User: The target is antibiotic biosynthesis monooxygenase from Nitrospinota.

Target sequence: MVTIGMNYKVIPRKEETFEKACNGVIEAMAGIGGHTESFLYKDVNDGQSYLIASEWSSEDAFNTFCQSDNFKKVTN

Starting antibody Fv, with heavy (HC) and light (LC) chains each numbered sequentially: VH: EVKLLESGGGLVKPGGSLKLSCTASGIPVSSQQMSWVRQIPEKRLEWVASIGLLGTIHYPDSVAGRFTISRDNVRNILYLQMSSLRSEDTALYYCARGSKLRYWGQGTLVTVSS VL: DIVMTQAAFSNPVTLGTSASISCRSTKSLLNKYGVNMLYWYLQKPGQSPQLLIYQAEYLLSGVPNRFSSSGSGTDFTLRISRVEAEDVGVYYCAQLLTYPYTFGGGTKLEIK

Model: All structures and binding changes discussed here are computed predictions, unconfirmed by measurement.

User: How would you characterise the impact of HC S31N on the bound state?

Model: It is predicted to be stabilised, so this candidate becomes the baseline. In CDR-H1, Ser31 makes a backbone hydrogen bond with target Leu40 and rests against target Tyr41. Asn31 still bonds to the Leu40 backbone, but the loop lets go of Tyr41. Meanwhile HC Leu53 gains a backbone hydrogen bond to target Glu27, and LC Tyr54 bonds to the backbone of target Gly34. The benefit may come from this resettling more than from the amide itself.

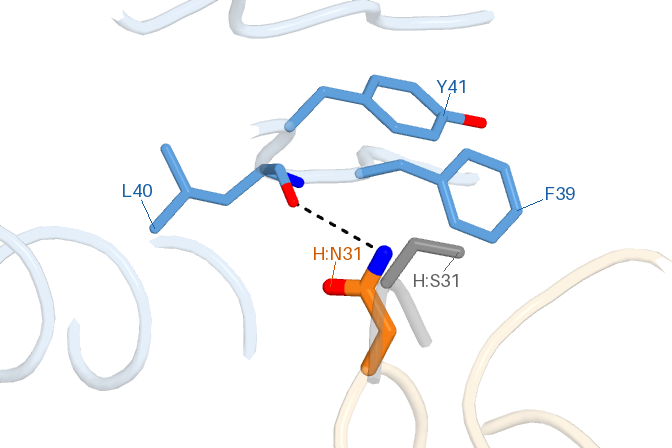
HC S31N beside target Phe39, Leu40 and Tyr41, with the old side chain gray, the new one orange and the target blue. Only one of the repeated predictions is pictured each time, with dashes for its possible hydrogen bonds; the text goes by what most predictions agree on, which may be fewer bonds.

User: Is binding to the target enhanced by HC Q32F?

Model: No, predicted binding is greatly diminished. Gln32, also in CDR-H1, hydrogen bonds to target Glu37 and lies against target Phe39. Phenylalanine keeps the Phe39 contact but has no polar group to offer the carboxylate. HC Leu53 also loses its hold on target Asn23 and Glu27, so a wider shift may contribute.

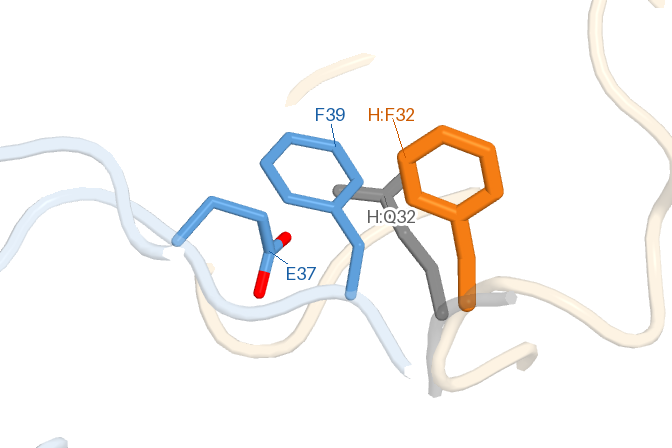
HC Q32F near target Glu37 and Phe39, with the old binder laid onto the new pose.

User: Where does HC Y103F land relative to the baseline?

Model: On par in the predictions, and Tyr103 stays. Either ring at this CDR-H3 position only grazes target Glu37, which suggests the hydroxyl does little for the interface.

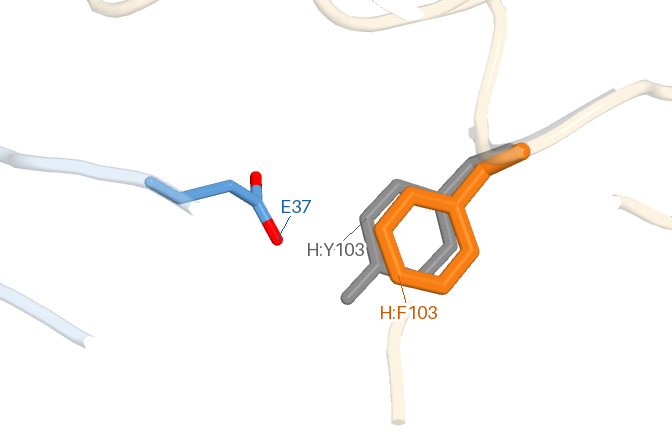
HC Y103F near target Glu37.

User: Is binding preserved, improved or reduced following LC Y54N?

Model: Reduced, as modelled. Tyr54 is a framework residue, yet it covers target Gly34, His35 and Thr36, hydrogen bonding to Thr36 and the Gly34 backbone. Asparagine trades all this for a bond to the His35 backbone. It is polar, but probably too small to replace the ring's surface.

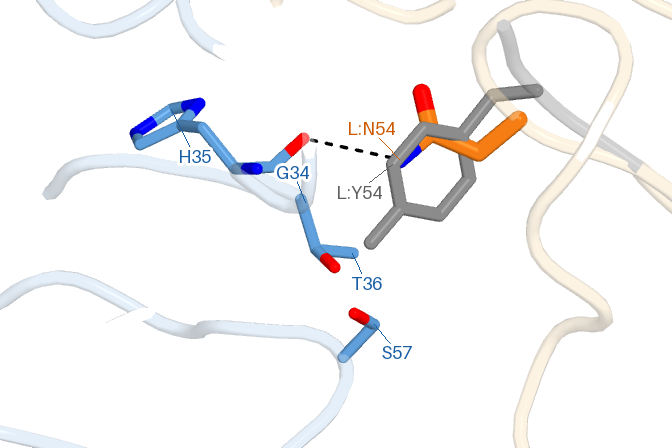
LC Y54N with target Gly34, His35, Thr36 and Ser57.

User: Which direction does binding move with LC Y54L?

Model: Downward, by prediction. Leucine touches target Thr36 but loses the tyrosine's hydrogen bonds and its contact with Gly34 and His35. Since both a small polar and an aliphatic replacement fall short, the site seems to favor a broad ring and a polar group together.

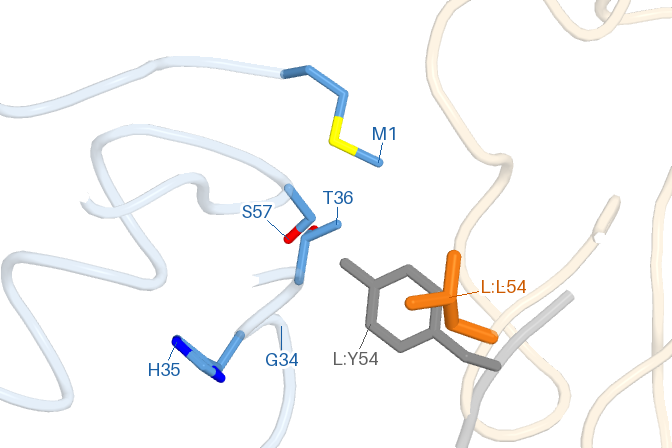
LC Y54L with target Met1, Gly34, His35, Thr36 and Ser57.

User: What is the impact of LC Y58M on the bound state?

Model: It is predicted to be strongly destabilised. Tyr58 in CDR-L2 lies across target Gly33, Gly34 and Ser57, whereas methionine merely brushes Ser57, and HC contacts rearrange too. Glycines leave the backbone exposed, and a flat ring probably covers it better than a narrow, flexible chain can.

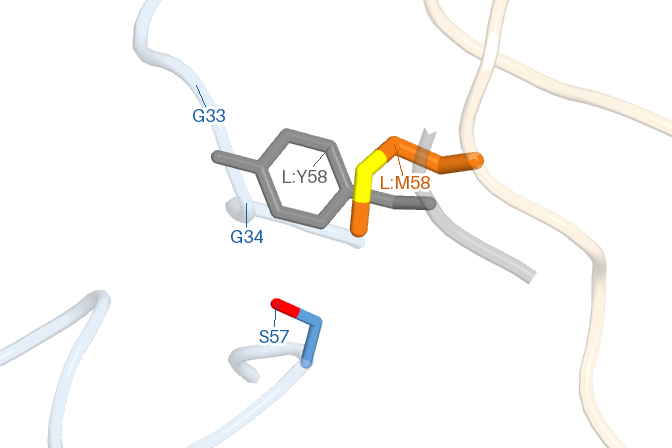
LC Y58M with target Gly33, Gly34 and Ser57.

User: Does HC L53K enhance binding?

Model: No, the computed binding is diminished. Leu53 in CDR-H2 sits against Asn23, Ile26 and Glu27 on a target helix. Lysine keeps the first two and the backbone hydrogen bond to Glu27, but no longer nestles against that glutamate and forms no salt bridge. Placing a charge beside hydrophobic Ile26 may carry an uncompensated cost.

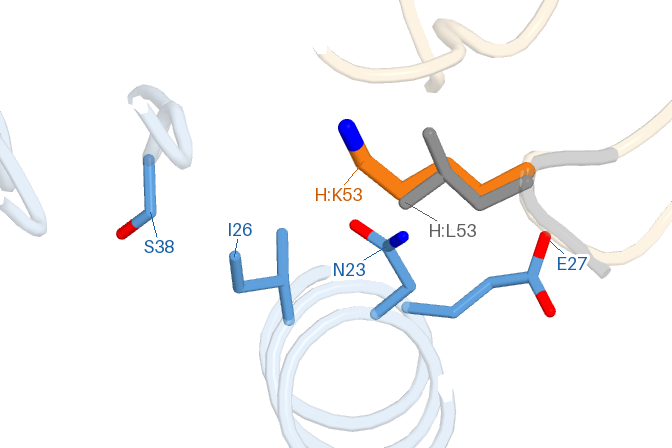
HC L53K with target Asn23, Ile26, Glu27 and Ser38.

User: Where does HC K100H/LC K32E land against the baseline?

Model: Above it in the predictions, and both changes are carried forward. Lys100 in CDR-H3 touches target Thr36 and bonds to the backbones of His35 and Thr36. Histidine gives up the Thr36 bond but adds contact with target Ala30, perhaps because its compact ring fits there. LC position 32 in CDR-L1 has no lasting target contact either way, though the charge reversal could act indirectly, so neither change can take sole credit. Elsewhere, HC Asn31 releases target Leu40, and HC Gln32 switches its bond from target Glu37 to the Ser38 backbone.

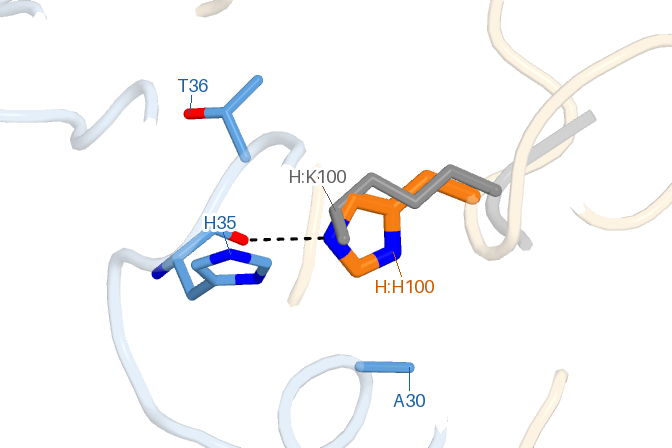
HC K100H with target Ala30, His35 and Thr36.

User: Does LC Y33F preserve, improve or reduce binding?

Model: Predicted binding is preserved, and the baseline keeps tyrosine. In CDR-L1, either ring meets target Gly31, Ile32 and Asn70, and phenylalanine loses only the contact with Val74. The ring appears to matter more than its hydroxyl.

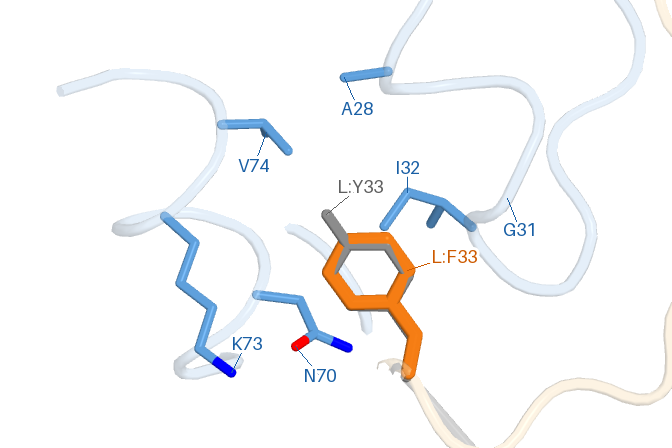
LC Y33F with target Ala28, Gly31, Ile32, Asn70, Lys73 and Val74.

User: Which way does binding move with HC Q32F on the current baseline?

Model: It stays about flat in the predictions, so Gln32 remains. Phenylalanine loses the bond to the target Ser38 backbone but lies against Glu37 and Phe39, while HC Asn31 regains its bond to target Leu40. The earlier heavy penalty may be absent because this baseline has no bond between Gln32 and Glu37 to lose, and HC Leu53 holds its contacts. A change's effect depends on its surroundings.

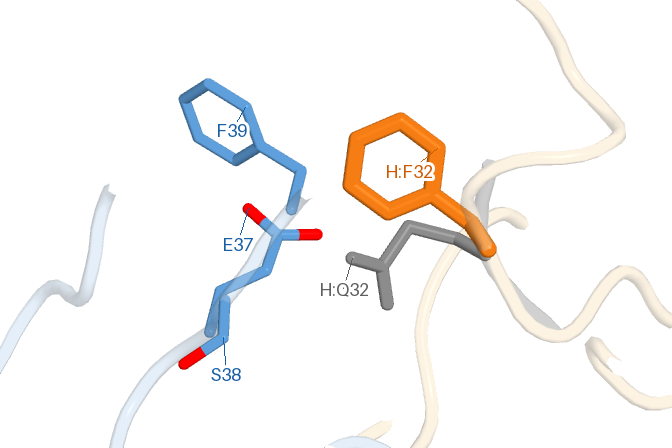
HC Q32F with target Glu37, Ser38 and Phe39.

User: How does HC N31S/H100K affect the bound state?

Model: It is predicted to be destabilised. These reversions restore Ser31's contacts with target Leu40 and Tyr41, and Lys100's bond to the target Thr36 backbone. However, position 100 leaves target Ala30, HC Leu53 leaves target Glu27, and LC Tyr54 loses its bond to target Gly34. The two reversions cannot be separated, but LC Glu32 alone evidently does not sustain the baseline's advantage.

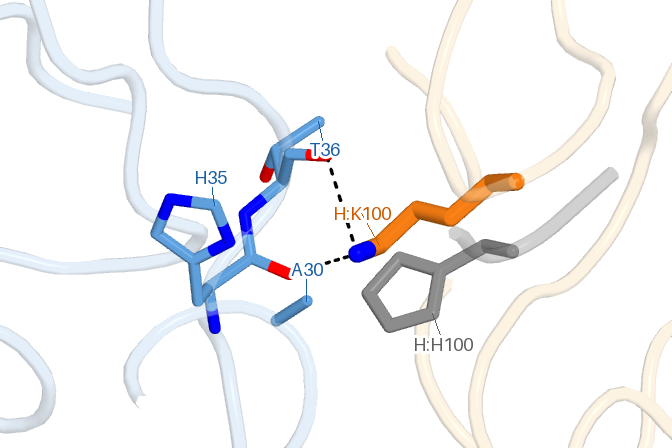
HC H100K with target Ala30, His35 and Thr36.

User: Is binding enhanced by HC I27Y/S99Y?

Model: No, it is essentially unaltered as computed, and neither change is kept. In CDR-H3, Ser99 only skims target Ala30, while Tyr99 reaches Ala30 and Glu27 and hydrogen bonds to the latter. But Tyr27 in CDR-H1 loses the isoleucine's contact with target Phe39, and HC Leu53 loses Glu27. Gains and losses plausibly cancel.

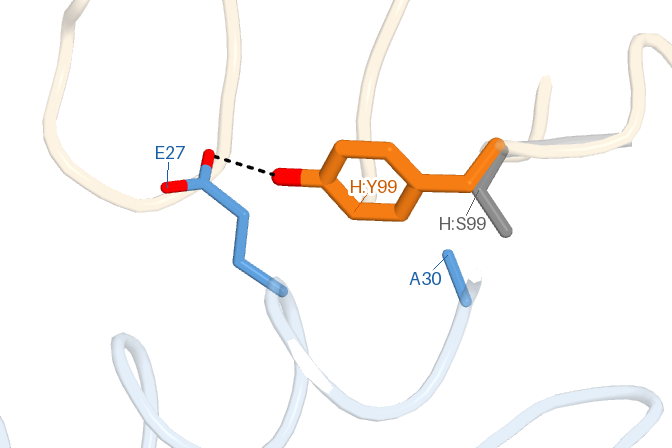
HC S99Y with target Glu27 and Ala30.

User: Where does LC Q55F stand relative to the baseline?

Model: Below it, by prediction. Gln55 in CDR-L2 hydrogen bonds to the backbone of target Ala30, Ile32 and Gly34. Phenylalanine lies against target Gly31, Ile32 and Gly33 but cannot make those bonds, probably leaving backbone groups covered without a partner.

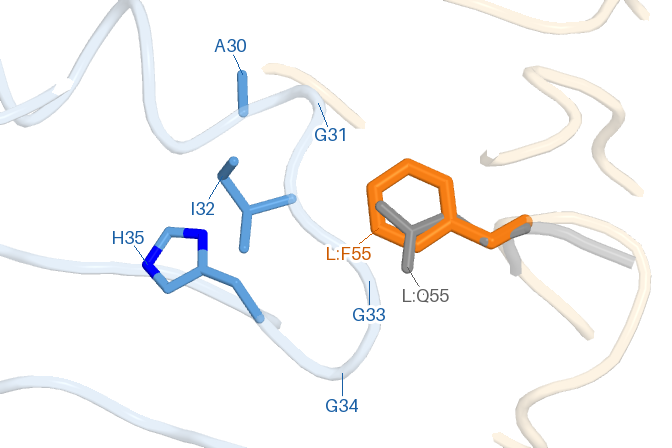
LC Q55F with target Ala30, Gly31, Ile32, Gly33, Gly34 and His35.

User: Is binding preserved, improved or reduced after LC V35Y?

Model: Improved, according to the prediction, making this the baseline. Val35 in CDR-L1 touches target Gly33, and the larger tyrosine extends to Ile32 as well. Nearby, LC Tyr33 gains a backbone hydrogen bond with target Asn70 and contact with Lys73. The new ring probably covers more of the target loop while helping to seat its neighbour.

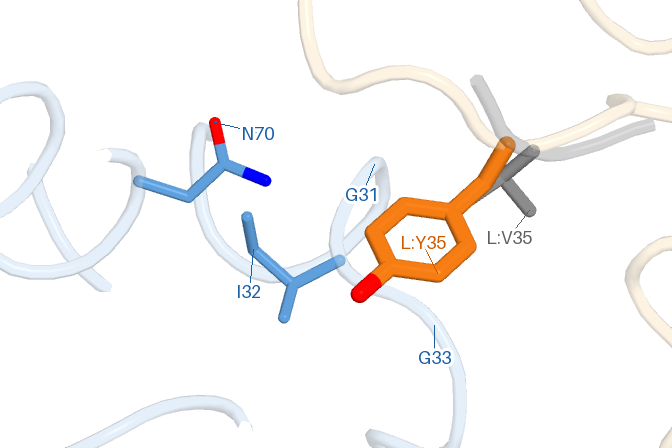
LC V35Y with target Gly31, Ile32, Gly33 and Asn70.

User: In which direction does LC Y35K move binding?

Model: Downward, as modelled, so Tyr35 stays. Lysine keeps target Gly33 but loses Ile32, and LC Tyr33 loses its bond to target Asn70. Like valine, it misses what the ring reaches, suggesting that breadth matters more than length.

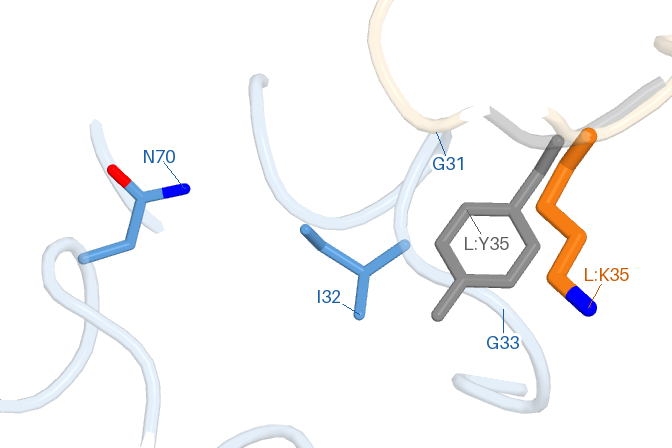
LC Y35K with target Gly31, Ile32, Gly33 and Asn70.

User: Which design is best overall?

Model: The one carrying HC S31N/K100H and LC K32E/V35Y, which is predicted to bind far better than the start, with a confidently modelled interface.

Its sequence is: VH: EVKLLESGGGLVKPGGSLKLSCTASGIPVSNQQMSWVRQIPEKRLEWVASIGLLGTIHYPDSVAGRFTISRDNVRNILYLQMSSLRSEDTALYYCARGSHLRYWGQGTLVTVSS VL: DIVMTQAAFSNPVTLGTSASISCRSTKSLLNEYGYNMLYWYLQKPGQSPQLLIYQAEYLLSGVPNRFSSSGSGTDFTLRISRVEAEDVGVYYCAQLLTYPYTFGGGTKLEIK

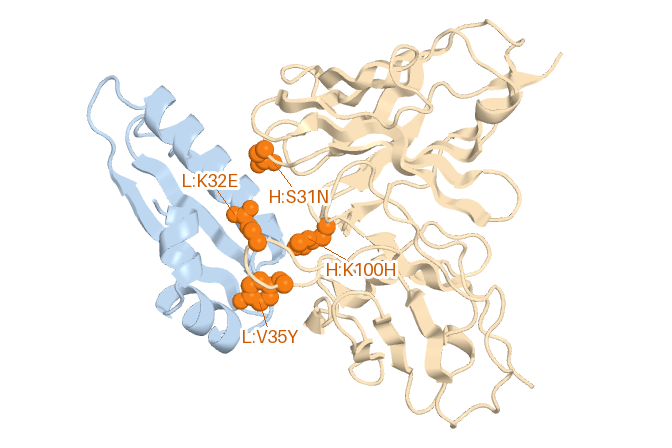
The whole final complex, with the target pale blue, the binder pale orange and side chains that differ from the start as orange spheres.

User: What does this target want from a binder?

Model: The predictions favor covering the target's glycine-rich stretch from Ala30 to Thr36 with rings while satisfying its backbone. That means tyrosine at LC 35, 54 and 58, either tyrosine or phenylalanine at LC 33, and the hydrogen-bonding amide of LC Gln55.

On the HC, they favor hydrophobic Leu53 against the target helix at Asn23, Ile26 and Glu27, and Asn31 beside target Phe39. His100 near target Ala30 and Thr36 is favored in combination with LC Glu32. HC Arg102 forms salt bridges with target Glu37 and Glu55, though no candidate tests it.

The predictions argue against giving up the rings at LC 54 and 58, placing lysine at HC 53 or LC 35, and replacing LC Gln55 with a nonpolar ring. Phenylalanine at HC 32 is neutral at best, and costly in the background where glutamine bonds to target Glu37.